Student: The target is a single-stranded DNA-binding protein from Actinomycetes. Its site is mostly beta strands, with exposed aromatic and aliphatic side chains among charged ones. How does a small helical binder cover the greasy parts while satisfying their polar neighbours?

The target sequence: MSFGETPITVIGNLTGEPELKYTASGQALARFTIASTPRTFDRESNQWKDGTSTFFRCAAWRTLAEHIAGSLPKGSRVVASGRIRQHDWQTPEGEKRSMLVVEVDDIGASLRFTNVSIEGKGTRTAPATSSDPWNAVTSEPETGSGAKADEPPF

The starting minibinder, of 73 residues: SPAFSDAEEDEIAAAFFAWLAAYRAANGEPDEDEDGKPTMNEFAEFLKQYMGPDIDISEEDMFDLFLFVYYAA

The predicted pose of the binder on its target:
Amino acid sequence: MSFGETPITVIGNLTGEPELKYTASGQALARFTIASTPRTFDRESNQWKDGTSTFFRCAAWRTLAEHIAGSLPKGSRVVASGRIRQHDWQTPEGEKRSMLVVEVDDIGASLRFTNVSIEGKGTRTAPATSSDPWNAVTSEPETGSGAKADEPPF
Amino acid sequence: SPAFSDAEEDEIAAAFFAWLAAYRAANGEPDEDEDGKPTMNEFAEFLKQYMGPDIDISEEDMFDLFLFVYYAA
Repeated sequence: MSFGETPITVIGNLTGEPELKYTASGQALARFTIASTPRTFDRESNQWKDGTSTFFRCAAWRTLAEHIAGSLPKGSRVVASGRIRQHDWQTPEGEKRSMLVVEVDDIGASLRFTNVSIEGKGTRTAPATSSDPWNAVTSEPETGSGAKADEPPF
Repeated sequence: SPAFSDAEEDEIAAAFFAWLAAYRAANGEPDEDEDGKPTMNEFAEFLKQYMGPDIDISEEDMFDLFLFVYYAA
């Protein structure tokens, strides 16, 4: 890590498909935007409502970029860890401009609202509710529960 | 969607890095901790010369090109 960098964790949804590009040397770059939308409690309606979204422009490199583009479609909820950086310039008219980018070090799908499958590892089946505990390590899914044959005699 | 094809971005990047070497030979290195990485001011100056004074590119697309060359360096 370079000296003086600002770490950031961004949680939110991708606003579009990650854009994957390759440099002339063959290095991958992925670009995408995360919308972070807090929930706030509205006392008048007694309900949770979406607050104002903050949009984070993100960039990732090399194999991480390829995995992002191959794994995280538009709308995916993600947790991204990285470093935030500002780039400044002047327009020809002399106006100062700045833009922020999050340089992503790692990113994962949020499990808050959905399941995920992990490619290339054994997919664990959910343990059966009445199962032999040794079946928890098999790759075969367990289906079926609550069949009528399981009803009590009364 | 991207404003430039992959071939166009590669051509622009190659032109920029050639321009940057000459620019820094004439004007010195920028005062930064970035190990020779390009600055947005340098890229903006390059684009002025490369595309002319009436640049027809949005600031968002210009910044996307800059990120490409910044991380390719």

Tutor: We can compare each design with the incumbent, the best so far, on which its replacements are made. Every verdict on binding comes from a computed assessment of the interface, and the structures too are predicted rather than measured.

Student: The first design makes M62K and F66R in binder helix 3, where Met62 rests on target Trp89 and Phe66 on target His87. What happens?

Tutor: The pair is predicted to impair binding severely, and no reliable bound arrangement emerges. Positive charges may be poor substitutes for nonpolar cover on those rings, though neither replacement is isolated.

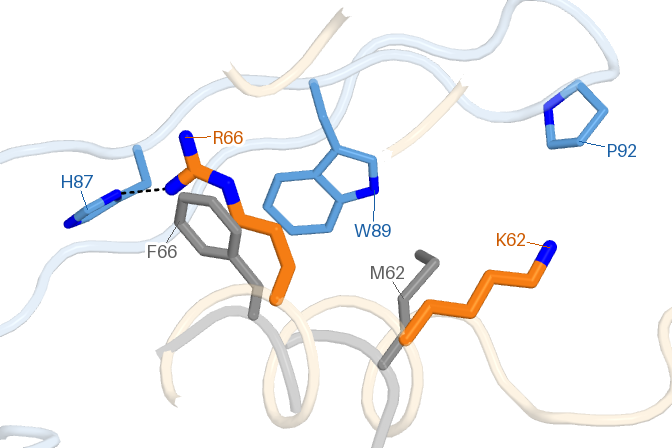
M62K and F66R beside target His87, Trp89 and Pro92, with old side chains gray, new ones orange and target residues blue. Dashes in these pictures mark polar contacts in a single prediction; the discussion ignores those that don't recur across predictions.

Student: What about P2H and I57L, at binder loop positions with no lasting target contact?

Tutor: They are predicted to be neutral, so the incumbent stays. Neither new side chain engages the target. Binder Phe68 loses its contact with target Leu29 at no apparent cost.

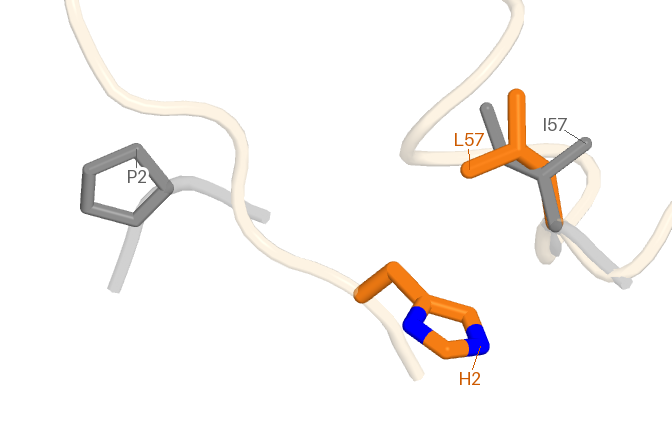
P2H and I57L, with the old binder laid onto the new pose and no target residue near enough to draw.

Student: And D10V with D35G? Binder Asp10, in helix 1, grazes target Tyr22, Thr23 and Ala24, while loop residue Asp35 has no regular partner.

Tutor: Predicted binding is unchanged, and neither is kept. Val10 only skims target Tyr22 and Ala24, and Gly35 stays unengaged, so these acids probably contribute little.

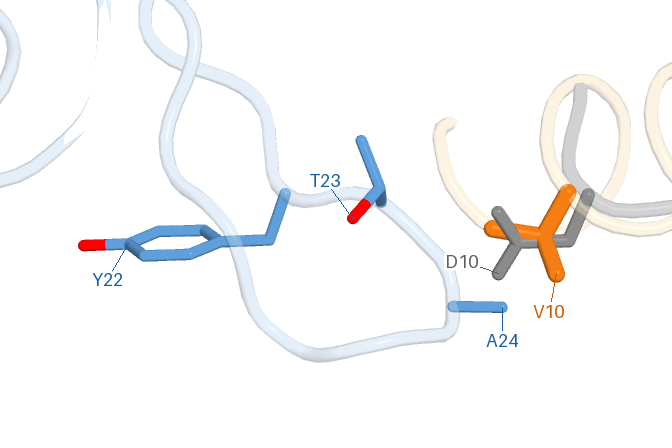
D10V beside target Tyr22, Thr23 and Ala24.

Student: Next are K48R in helix 2 and A72S in helix 3. Lys48 brushes target Pro92, and Ala72 brushes target Thr23 and Trp61.

Tutor: Together they are predicted to improve binding, and this becomes the incumbent. Arg48 now lies against target Pro92, and Ser72 against target Thr23. Firming up glancing contacts plausibly helps, but either replacement could be responsible.

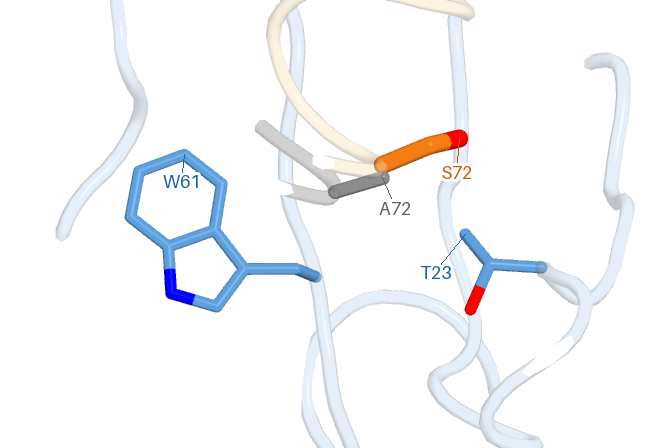
A72S with target Thr23 and Trp61.

Student: What of D6N, D10V and F66Y? In this incumbent, helix 1's Asp6 touches target Lys21 and makes a backbone hydrogen bond with it. Asp10 forms a salt bridge to that lysine, and Phe66 leans on target His87.

Tutor: This design is predicted to boost binding, and all three carry forward. Asn6 contacts target Lys21 and Tyr22 and hydrogen-bonds to the latter's backbone. Tyr66 keeps its packing on His87 and adds a hydrogen bond. Binder Phe4 gains a backbone hydrogen bond to Lys21, and binder Phe68 gains contact with Tyr22. Since Val10 remains peripheral, the added hydrogen bonds seem the likelier explanation.

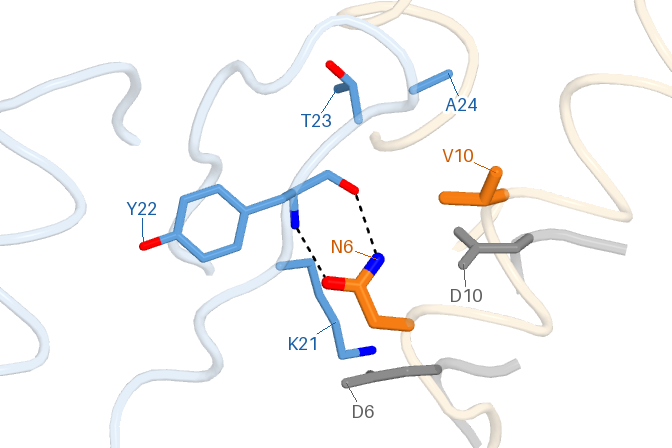
D6N and D10V along target Lys21, Tyr22, Thr23 and Ala24.

Student: How about S5A, M62I and F68L? Loop residue Ser5 grazes target Lys21, Met62 meets target Trp89, and helix 3's Phe68 nestles among target Lys21, Tyr22, Thr23 and Leu29.

Tutor: They are predicted to diminish binding sharply and are dropped. Ala5 and Ile62 hold no contact, and Leu68 retains only Leu29. Leucine probably cannot span the patch as a broad ring does, although the loss at position 62 may contribute.

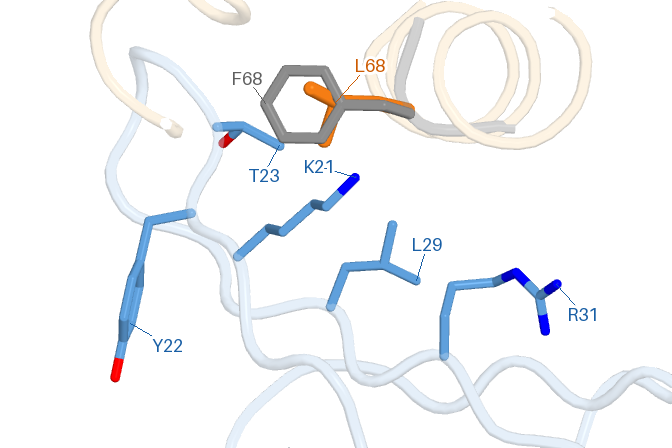
F68L among target Lys21, Tyr22, Thr23, Leu29 and Arg31.

Student: Then F16M in helix 1 and A44I in helix 2, where neither old residue consistently reaches the target?

Tutor: The prediction is neutral, leaving the incumbent in place. Ile44 reaches target Trp89 while binder Met62 loses it, so one contact may simply offset another. Met16 remains uninvolved.

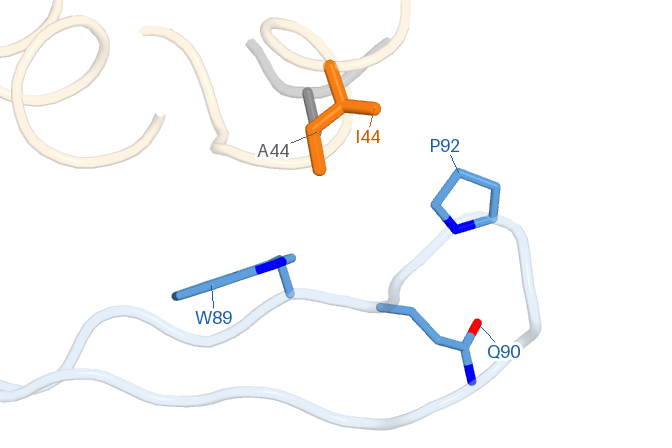
A44I near target Trp89, Gln90 and Pro92.

Student: What do A3K and E60D do? Loop residue Ala3 has no stable partner, and helix 3's Glu60 only skims target Arg57 and Met99.

Tutor: They are predicted to be beneficial, and both enter the incumbent. Asp60 forms a salt bridge with target Arg57, whereas Lys3 finds no partner. The shorter acid may place its carboxylate better, though that effect is not isolated.

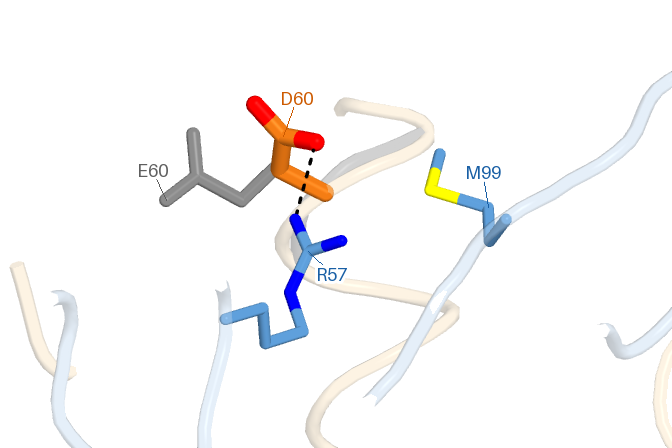
E60D with target Arg57 and Met99.

Student: Consider N6R, F63D and Y70N. Asn6 holds target Lys21 and Tyr22. In helix 3, Phe63 covers target Arg57, His87 and Met99, while Tyr70 touches His87 and hydrogen-bonds to target Arg85.

Tutor: The set is predicted to be strongly deleterious and is discarded. The binder has no dependable placement, so new contacts cannot be read. Exchanging two rings for small polar groups probably removes much of the packing surface.

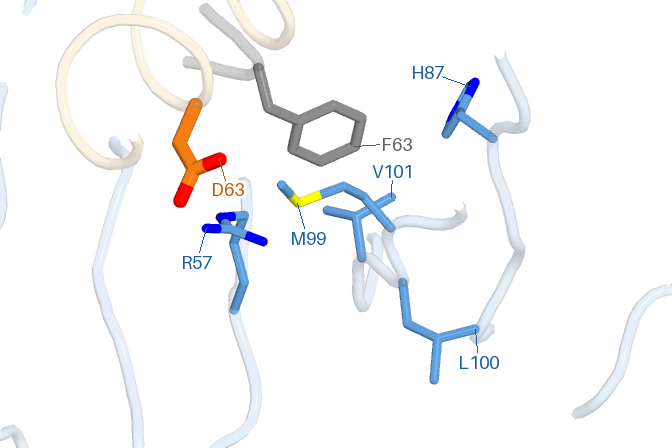
F63D, laid onto the earlier design's pose, with target Arg57, His87, Met99, Leu100 and Val101.

Student: And D60N with F63Y? Asp60 has that salt bridge to target Arg57, and Phe63 sits on target Arg57, His87 and Met99.

Tutor: This pair is predicted to improve binding and gives the new incumbent. Asn60 keeps hold of Arg57 through a hydrogen bond. Tyr63 lies against target Arg57, Trp89 and Met99 and hydrogen-bonds to Trp89. Binder Tyr66 and Leu67 also reach Met99, and binder Ala44 reaches Trp89. The replacements seem to settle the helices more snugly, with a ring that offers both packing and a polar tip, but their contributions cannot be separated.

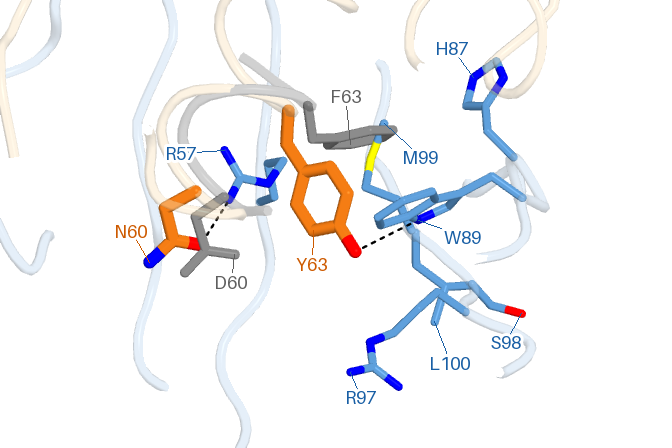
F63Y and D60N amid target Arg57, His87, Trp89 and Met99.

Student: What about M62F and Y71K? Met62 contacts target Trp89. Tyr71, late in helix 3, lies on target Ala59, Trp61 and Glu103, with a hydrogen bond to Glu103 and a backbone one to target Gln27.

Tutor: They are predicted to impair binding greatly, so the incumbent stands. Phe62 still meets Trp89, and Lys71 touches Trp61 and forms a salt bridge with Glu103. However, the Ala59 and Gln27 contacts vanish, as do the hydrogen bonds from binder Tyr63 and Tyr66. A charge pair may not replace the ring's fit, or bulkier Phe62 may disturb its neighbours.

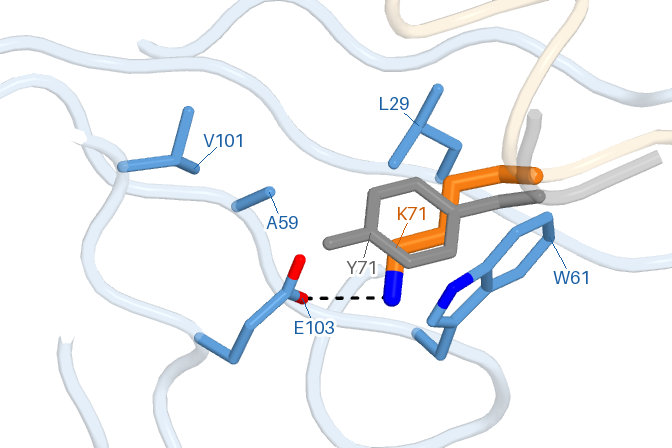
Y71K with target Leu29, Ala59, Trp61, Val101 and Glu103.

Student: Next come E34F, Y66P and Y71I. Loop residue Glu34 forms a salt bridge with target Arg85, Tyr66 engages target His87 and Met99, and Tyr71 has the contacts just described.

Tutor: These are predicted to diminish binding drastically and are not kept. No trustworthy complex results. Proline lacks the backbone NH that a helix uses for hydrogen bonding, so it may distort helix 3 on top of the loss of two rings.

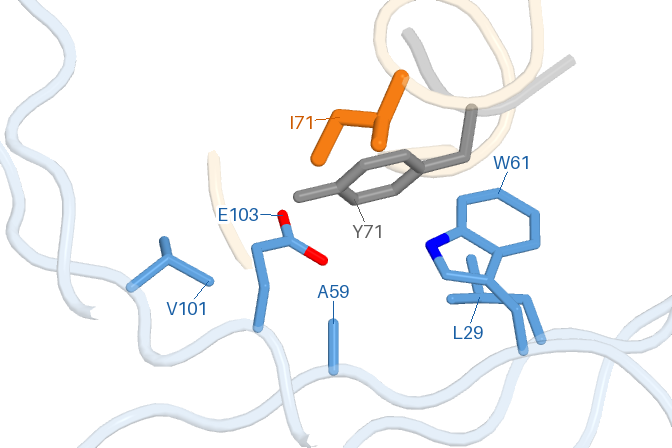
Y71I beside target Leu29, Ala59, Trp61, Val101 and Glu103.

Student: How do E9D and D64E fare? Helix 1's Glu9 forms salt bridges with target Lys21 and Arg31. Helix 3's Asp64 forms one with target Arg57 and also contacts Arg31. Both lie near target Glu19, another acid.

Tutor: They are predicted to be neutral and are left behind. Asp9 pairs with Lys21, and Glu64 with Arg31, still near Glu19. These flexible basic side chains apparently tolerate reshuffled acidic partners.

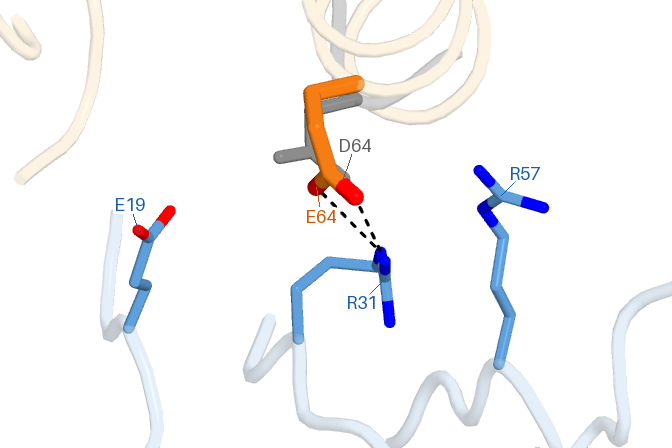
D64E among target Glu19, Arg31 and Arg57.

Student: And V10N, N41H and Y63R? Val10 skims target Tyr22 through Ala24. Helix 2's Asn41 touches target Trp89 and hydrogen-bonds to the backbone of target Gln90. Tyr63 spans target Arg57, Trp89 and Met99.

Tutor: The combination is predicted to be deleterious, and the incumbent holds. All three make hydrogen bonds to target backbone: Asn10 to Tyr22 and Ala24, His41 through its own backbone to Asp88, and Arg63 to Ser98. But Arg63 lacks the bond to Trp89 and puts positive charge beside target Arg57, which may outweigh those gains.

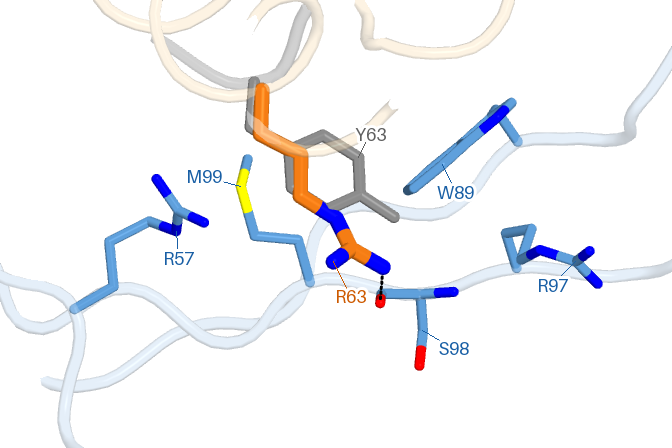
Y63R with target Arg57, Trp89, Arg97, Ser98 and Met99.

Student: What happens with N6D, Y63F and Y66F, which restore starting residues? Asn6 hydrogen-bonds to the backbone of target Tyr22, Tyr63 to target Trp89, and Tyr66 to target His87.

Tutor: The reversal is predicted to impair binding heavily and is rejected. Both phenylalanines still pack, and Asp6 forms a salt bridge with target Lys21, but all three hydrogen bonds disappear, along with binder Phe4's. This suggests that these polar groups matter collectively, beyond what the bare rings supply.

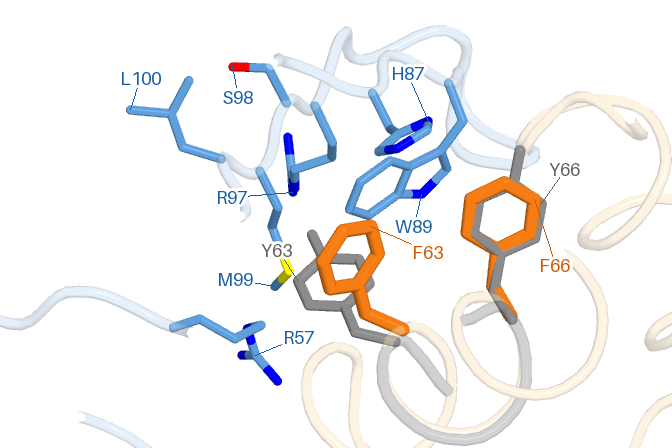
Y63F and Y66F near target Arg57, His87, Trp89 and Met99.

Student: What of N6S and F68Y? Asn6 touches target Lys21 and bonds to the Tyr22 backbone, while Phe68 contacts target Lys21, Tyr22, Thr23 and Leu29.

Tutor: They are predicted to diminish binding steeply, so neither stays. Ser6 scarcely reaches Lys21. Tyr68 now hydrogen-bonds to the Tyr22 backbone but leaves Lys21 and Leu29. Serine may be too short, or the added hydroxyl may pull the ring out of place.

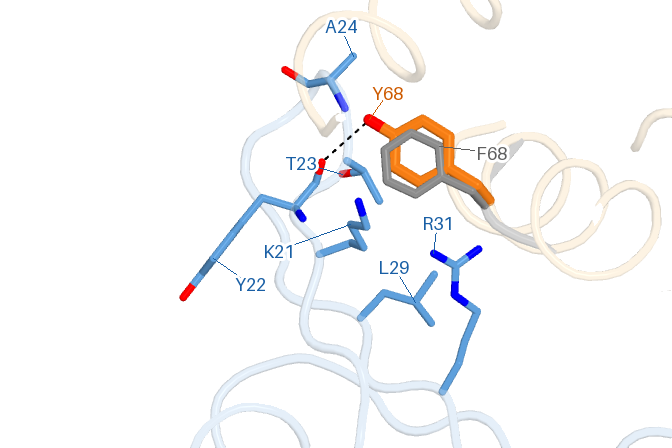
F68Y beside target Lys21, Tyr22, Thr23 and Leu29.

Student: Then V10L and L65V? Val10 grazes target Tyr22 through Ala24, and helix 3's Leu65 grazes target Arg31.

Tutor: Predicted binding is about the same, and the incumbent remains. Leu10 settles against target Thr23 and Ala24, while Val65 stays marginal. Extra packing at this edge seems to add little.

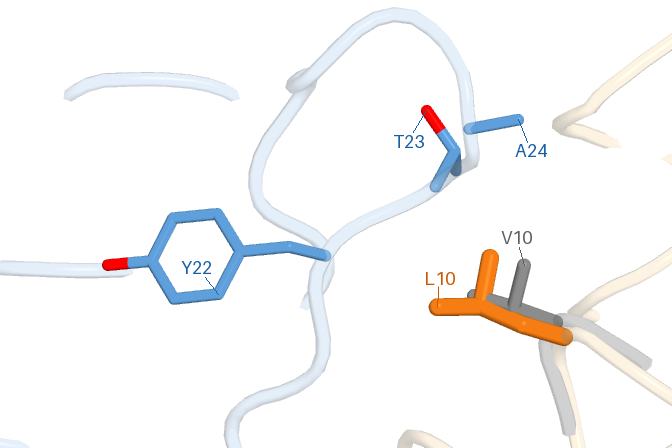
V10L alongside target Tyr22, Thr23 and Ala24.

Student: How about the loop replacements E32K and E34N? Glu32 has no persistent partner, and Glu34 pairs with target Arg85.

Tutor: They are predicted to be neutral and are not adopted. Neither new residue holds the target, so the salt bridge looks dispensable, perhaps because water competes for it.

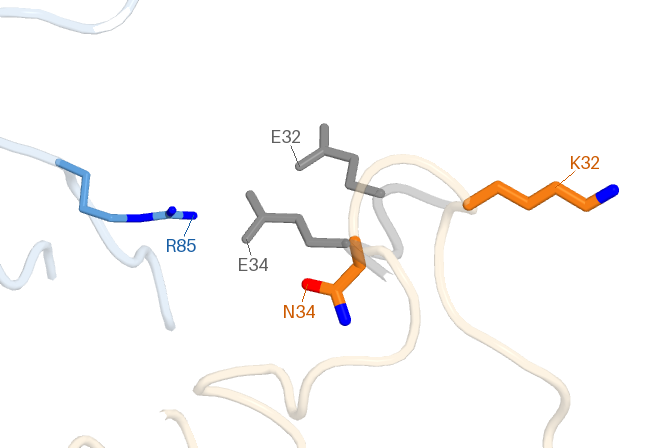
E34N and E32K with target Arg85.

Student: And E34Y, E59W and Y71K? Glu34 pairs with target Arg85. Helix 3's Glu59 touches target Trp89 and pairs with target Arg97, and Tyr71 covers target Ala59, Trp61 and Glu103.

Tutor: This design is predicted to be highly deleterious and is set aside. It has no credible bound position to interpret. Losing Tyr71 is a plausible cause, since every design lacking it fares badly, but bulky Trp59 could also interfere.

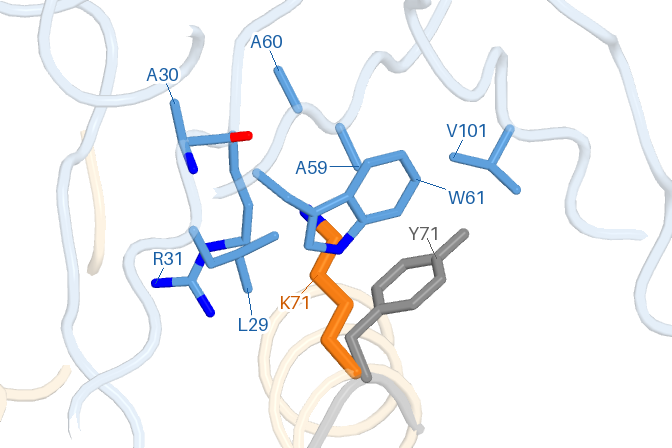
Y71K, laid onto the earlier design's pose, near target Leu29, Ala59, Trp61 and Val101.

Student: Which design comes out best overall?

Tutor: The incumbent carrying A3K, D6N, D10V, K48R, E60N, F63Y, F66Y and A72S. Together these are predicted to improve binding greatly over the start, with a confidently modelled interface.

Its sequence: SPKFSNAEEVEIAAAFFAWLAAYRAANGEPDEDEDGKPTMNEFAEFLRQYMGPDIDISENDMYDLYLFVYYSA

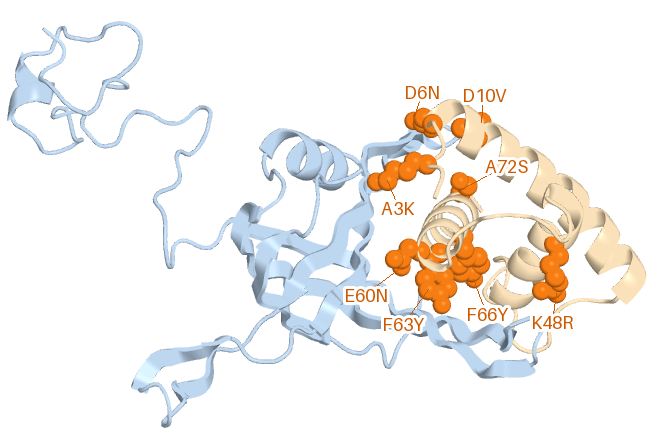
The whole final complex, with the target pale blue, the binder pale orange and side chains that differ from the start as orange spheres.

Student: So what does this target want from a binder?

Tutor: The predictions favor an aromatic face on helix 3 with well-placed hydrogen bonds. That means tyrosine at binder position 63 for target Arg57, Trp89 and Met99, at 66 for target His87, at 70 for target Arg85 and His87, and at 71 for target Ala59, Trp61 and Glu103. Position 68 does best as phenylalanine, against target Lys21 through Thr23, while binder Leu67 covers target Met99 and Val101.

Around that face, they favor asparagines at binder positions 6 and 41 for the target backbone, a short polar residue at 60 for target Arg57, and acids of either length at 9 and 64. Binder Met40, Ala44 and Met62 surround target Trp89, and binder Arg48 and Ser72 add edge contacts. Loop positions such as 2, 32, 34 and 35 appear tolerant.

Because the replacements come in groups, single-position lessons remain inferences. Still, the predictions argue against proline in helix 3, against shrinking its rings or exchanging them for charges, and against stripping away the hydrogen-bonding groups at binder positions 6, 63 and 66.